# Reading the interface of a minibinder and a bacterial dehydrogenase

The starting design is a 66-residue minibinder with three helices. It lays its first helix across a methionine-rich helical surface of the target, while its second helix and the following loop meet neighbouring target loops. That target is an FAD/FMN-containing dehydrogenase from Pigmentiphaga litoralis, possibly a single domain of it.

Target sequence: MIKTFAAVVLTLASLGAHAMEPGARVEPWTLDDQFDKPYAFSNDVKVLLVARSMDAAKVVNAAMEDQPAGYLEARKVVYVADIARVPSVGRMFMVPAMKKASYRIVLDREGTVAQKYVEQNDSVTWLQLRDGVLVNQKTYTDPGALRAALERAAD

Starting design: MDLFLEFMLGFAKRFLRKSKKGAKAIREFLEESEEDPYFSKSQIEEFRRVAEEVERELRRRRRRRR

The predicted pose of the binder on its target:
Amino acid sequence: MIKTFAAVVLTLASLGAHAMEPGARVEPWTLDDQFDKPYAFSNDVKVLLVARSMDAAKVVNAAMEDQPAGYLEARKVVYVADIARVPSVGRMFMVPAMKKASYRIVLDREGTVAQKYVEQNDSVTWLQLRDGVLVNQKTYTDPGALRAALERAAD
Amino acid sequence: MDLFLEFMLGFAKRFLRKSKKGAKAIREFLEESEEDPYFSKSQIEEFRRVAEEVERELRRRRRRRR
């Protein structure tokens, strides 16, 4: 259940200590996806979904199980994976694994975008946006909860 | 699809083919994963276990070829 105006309070424990608060604007950025195709952030994005660890990436992957191509795009959700902390020798195997996903993964190889908005590594961060401005922020550790949130985002 | 499994399998396949470079890559991976790691401790332990099993299987295959 989303209580958007009351939901600003839903993330109160995280917002006071983090880089991004409700009302903050997402600065323009461009990153390549897992296939080396550029993605430029657009103010029509409704959700930035951010993972900064393998545990968080696995939650996203499980939530996206059996979903068709275009599922995130139809919901105006953009998934950013911060892989800056993946050891360099490991990156040659991580990106090929990500290419097997049915969904687009925007790769933040240096962490420069993710670190502006997200401090936590162990959960998936959901940044709800309106015209490029943060309205609400949530975190997920349960794939079922994230999947339900994604399904509702189509409303 | 299990993202960590796919990652481990890709790493393991490389190790099966290039034993010396694979061992070096595993050590570098483990050393770099100690500080501010992308992977959890349990994931690193699972990675180590899988790498050890692959190495054991490689030794069995080499003996049989002889």

The binder's Leu3, Phe4 and Phe7 cover a greasy patch that includes target Met54, Phe93, Met94 and Met98. Binder Tyr38 and Phe39 approach Met54 from the loop. All structures and binding effects here come from computation, not measurement.

Each trial makes one or more replacements in the binder and is compared with the working design, the best one so far.

## The contact loop and the interface rim

Glu32Arg, in the second helix, comes out behind in the prediction. Both side chains rest against target Pro87, but only glutamate hydrogen-bonds to the backbone of target Ser88. Arginine cannot act as the same kind of acceptor, which probably explains the loss.

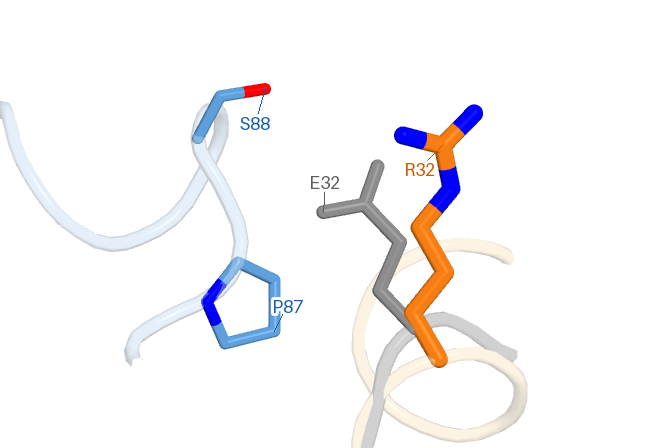
Glu32Arg beside target Pro87 and Ser88, with the old side chain gray, the new one orange and target residues blue. Dashes in these pictures mark polar contacts in a single prediction; the discussion ignores those that don't recur across predictions.

Arg14Asn, in the first helix, is predicted to be tolerated, but is not adopted. The shorter side chain still reaches target Phe93, suggesting that this contact does not need arginine's charge.

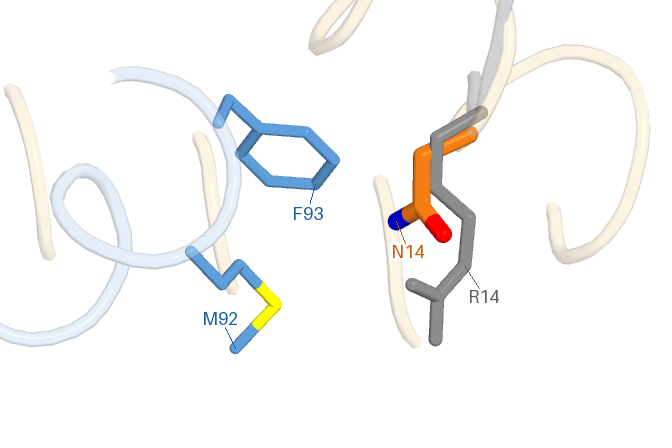
Arg14Asn near target Met92 and Phe93.

With Met1Trp/Phe39Thr, predicted binding is far weaker. Originally, Met1 touches target Asn61, Lys100 and Ala101, and Phe39 lies against target Met54, Pro87 and Met94. The variant cannot be placed reliably, and this trial cannot separate added bulk at the terminus from a missing ring in the loop.

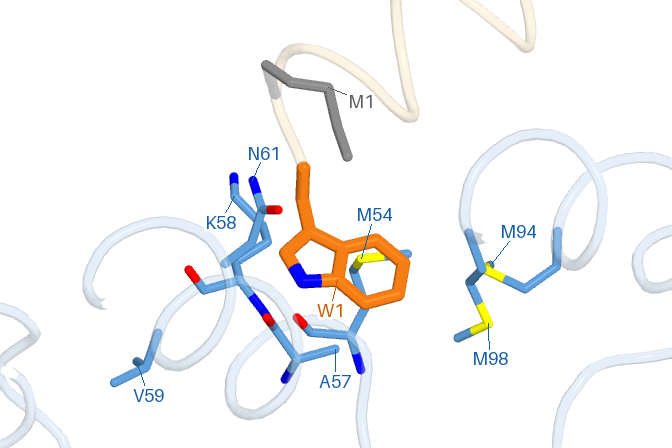
Met1Trp, overlaid on the earlier pose, near target Met54, Lys58 and Asn61.

Asp36Gln leaves predicted binding about level and is set aside. This loop position stays against target Arg85 but gives up its salt bridge, and binder Pro37 loses its backbone hydrogen bond to the same arginine. Those bonds apparently contribute little here.

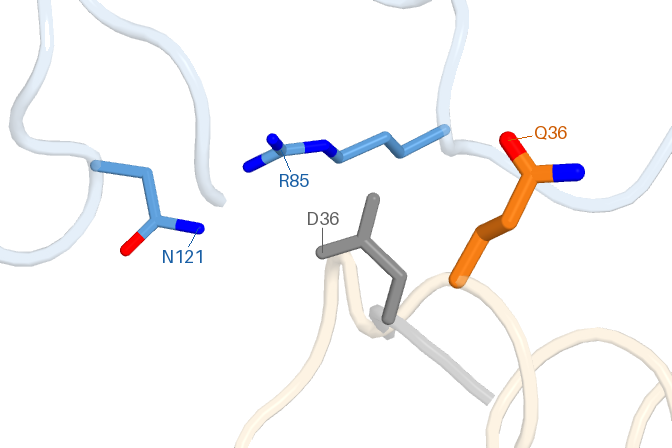
Asp36Gln beside target Arg85 and Asn121.

Phe39Met brings a large predicted loss, with no dependable bound arrangement. Methionine is also hydrophobic, so the surface formed by target Met54, Pro87 and Met94 may need the broad, rigid ring of phenylalanine. That would also fit the earlier variant containing threonine.

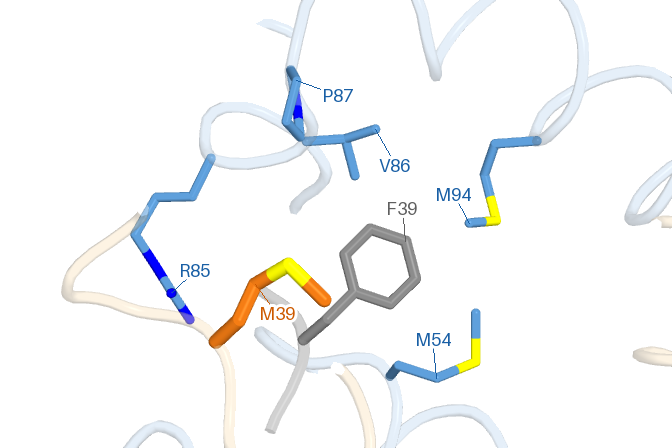
Phe39Met, overlaid on the earlier pose, near target Met54, Pro87 and Met94.

## Along the first helix

Ala12Leu is predicted to be advantageous and enters the working design. Neither residue touches the target consistently at this stage, so direct contacts do not explain the gain. Leucine might improve packing within the binder.

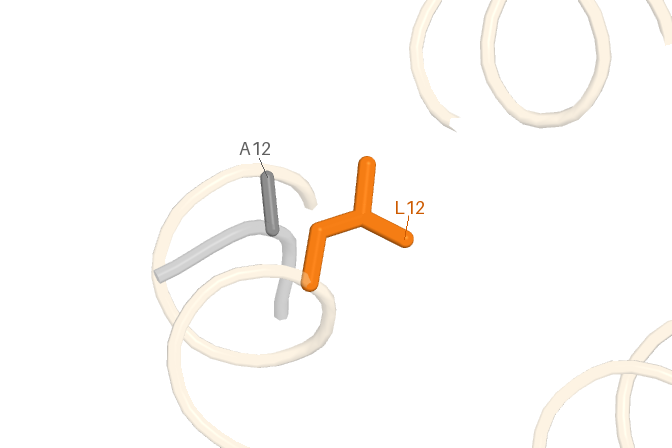
Ala12Leu, with no target residue close enough to draw.

Glu6Ser comes out far behind in the prediction. Glutamate leans on target Ala97 and forms a salt bridge with target Lys100, whereas serine makes no lasting contact. The binder shifts, and its Leu3 leaves target Met54, suggesting that the long acidic side chain helps position the helix.

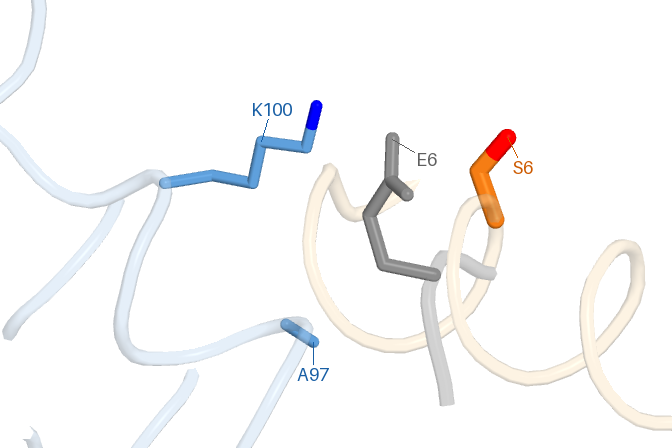
Glu6Ser near target Ala97 and Lys100.

Predicted binding is weaker with Phe11Glu. The ring spans target Val89, Gly90 and Phe93, but glutamate retains only Phe93 as the binder moves. A carboxylate is probably a poor match for this nonpolar stretch.

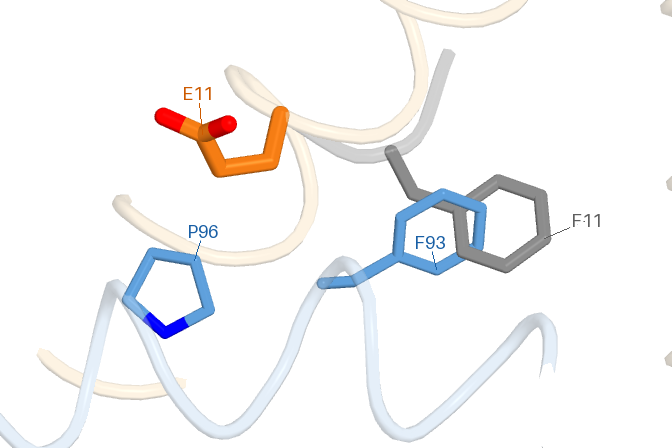
Phe11Glu near target Phe93 and Pro96, with the old binder overlaid on the new pose.

Leu3Lys is predicted to be severely damaging. Leucine nestles among target Met54, Ala57, Ala97 and Met98, while lysine merely grazes target Asn61 in a shifted pose. The cost of burying a charge likely keeps it out of the patch.

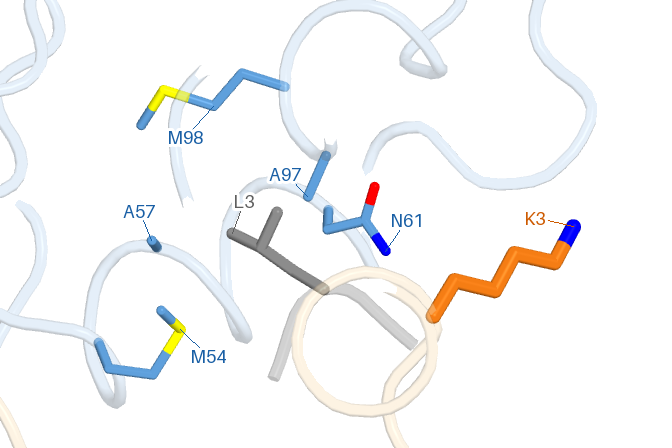
Leu3Lys with target Met54, Ala57, Asn61, Ala97 and Met98.

Phe11His gives a predicted loss. The binder shifts, and histidine meets target Phe93 and Pro96 but misses Val89 and Gly90. Together with the glutamate result, this suggests that the position needs hydrophobic character, which a smaller, polar ring supplies poorly.

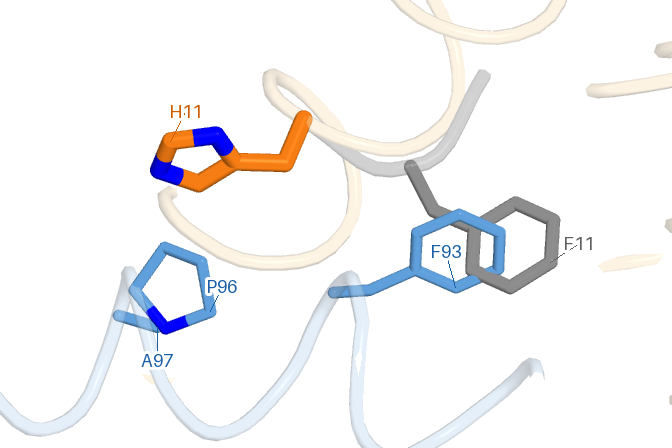
Phe11His near target Phe93, Pro96 and Ala97, with the old binder overlaid on the new pose.

Asp2Asn/Phe7Asn comes out ahead in the prediction, and both replacements join Ala12Leu in the working design. Position 2 trades a salt bridge with target Lys58 for packing against that residue and a hydrogen bond to its backbone. Position 7 leaves target Gly90, Phe93 and Met94 for Ala97 and Lys100.

The helix also settles differently: binder Leu3 leaves target Met54, while binder Phe4 gains contact with target Ala57 and Asn61, including a hydrogen bond from its own backbone to Asn61. This new seating may outweigh the loss of a ring, though neither replacement can be credited alone.

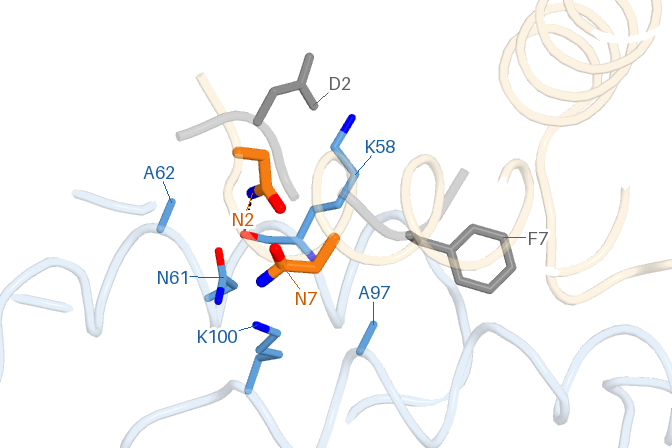
Asp2Asn/Phe7Asn near target Lys58, Asn61, Ala97 and Lys100, with the old binder overlaid on the new pose.

## The second helix and its adjoining loop

Pro37Asp yields a predicted gain and is carried forward. Where proline simply rests on target Arg85, aspartate makes a salt bridge and a backbone hydrogen bond to it, and also hydrogen-bonds to target Asn121. An acid plausibly suits this positively charged, polar corner. Packing changes elsewhere may contribute too, as binder Phe4 reaches target Met94 and binder Ile26 meets target Phe93.

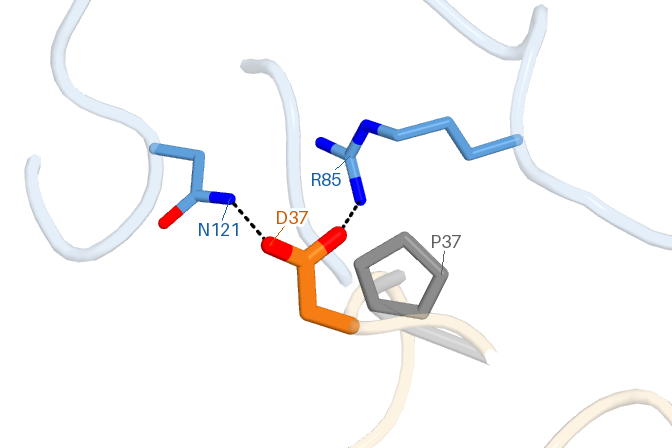
Pro37Asp beside target Arg85 and Asn121.

Ala25Gly is roughly neutral in the prediction, so alanine stays. Without its methyl group, this second-helix position only brushes target Val89. Binder Phe15 picks up contact with that valine, perhaps compensating.

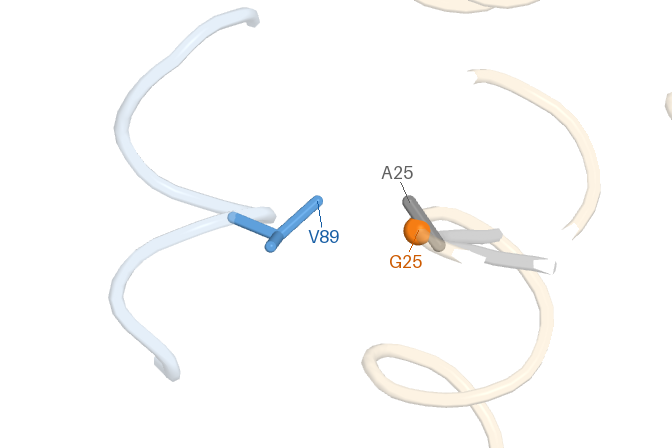
Ala25Gly beside target Val89.

Tyr38Ser makes predicted binding much weaker. Tyrosine contacts target Arg52, Ser53, Met54, Arg85, Val86 and Met94, and shares a backbone-to-backbone hydrogen bond with Met54. With serine, no trustworthy pose emerges. Keeping a hydroxyl is apparently no substitute for a ring that bridges separate stretches of the target.

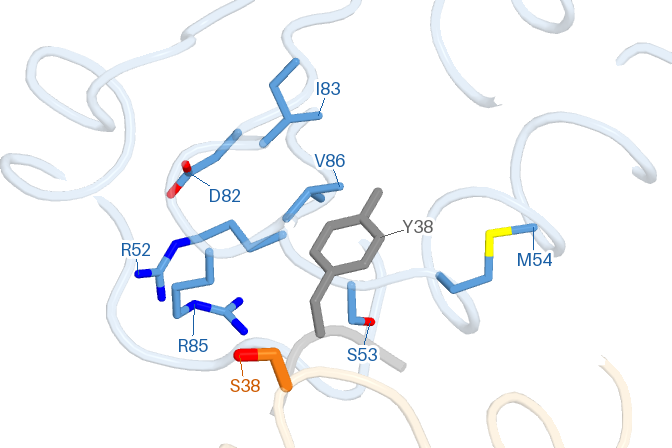
Tyr38Ser, overlaid on the earlier pose, near target Arg52, Met54, Arg85 and Val86.

## The methionine patch

Phe4Asn causes a large predicted loss. In the working design, Phe4 sits among target Met54, Ala57, Asn61, Met94, Ala97 and Met98. Asparagine keeps only a glancing contact with Asn61, and binder Leu3 loses its backbone hydrogen bond to that residue. A small amide seems unable to fill this mostly oily site.

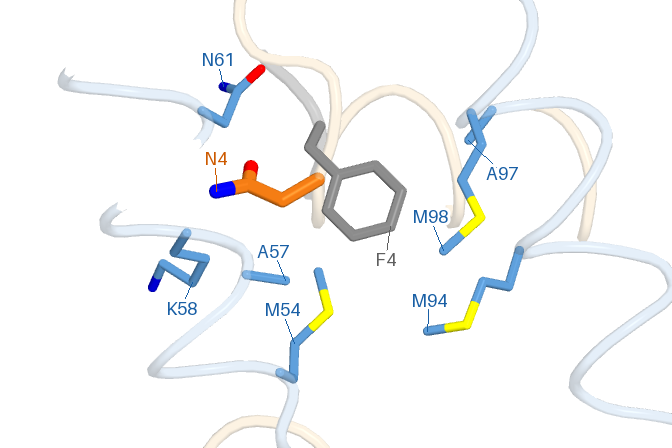
Phe4Asn with target Met54, Asn61, Met94 and Met98.

Phe4Leu is predicted to be tolerated, and the working design keeps phenylalanine. Leucine preserves the backbone hydrogen bond to target Asn61 and most of the packing, although both it and binder Phe39 lose touch with target Met94. Set beside asparagine, it suggests that hydrophobic bulk matters more here than aromaticity.

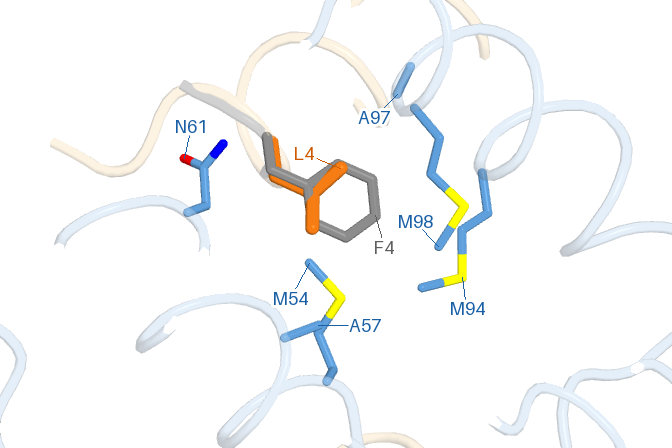
Phe4Leu with target Met54, Asn61, Met94 and Met98.

## What this target wants from a binder

The best design overall is Asp2Asn/Phe7Asn/Ala12Leu/Pro37Asp. It comes out far ahead of the start in the prediction, with a confidently modelled interface.

Final design: MNLFLENMLGFLKRFLRKSKKGAKAIREFLEESEEDDYFSKSQIEEFRRVAEEVERELRRRRRRRR

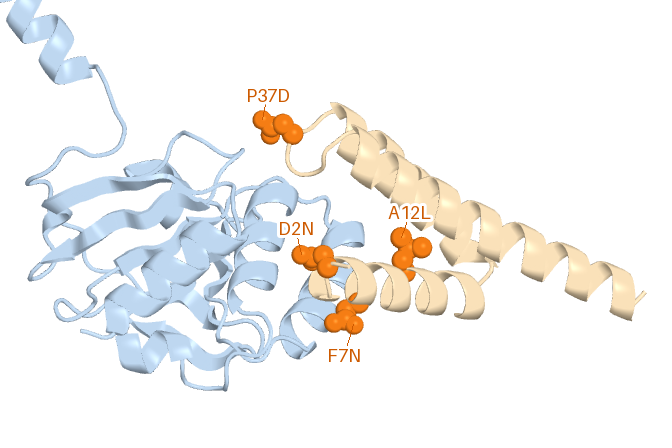
The final complex, with the target pale blue, the binder pale orange and side chains that differ from the start as orange spheres.

The predictions favor hydrophobic coverage of target Met54, Phe93, Met94 and Met98. On the binder, that means phenylalanine or leucine at position 4, phenylalanine at 11, and the aromatic loop pair Tyr38 and Phe39. Leu12 is also favored and touches target Phe93 in the final pose. Around that core, they favor aspartate at 37 facing target Arg85 and Asn121, and asparagines at 2 and 7, tested only together.

The predictions argue against polar side chains at binder positions 4 and 11, removing either loop ring, and reversing the charge at 32. They also favor keeping Leu3 and Glu6, although both were tested before the first helix resettled and their side-chain contacts fell away. Positions 14, 25 and 36 appear more forgiving, each on the evidence of a single replacement.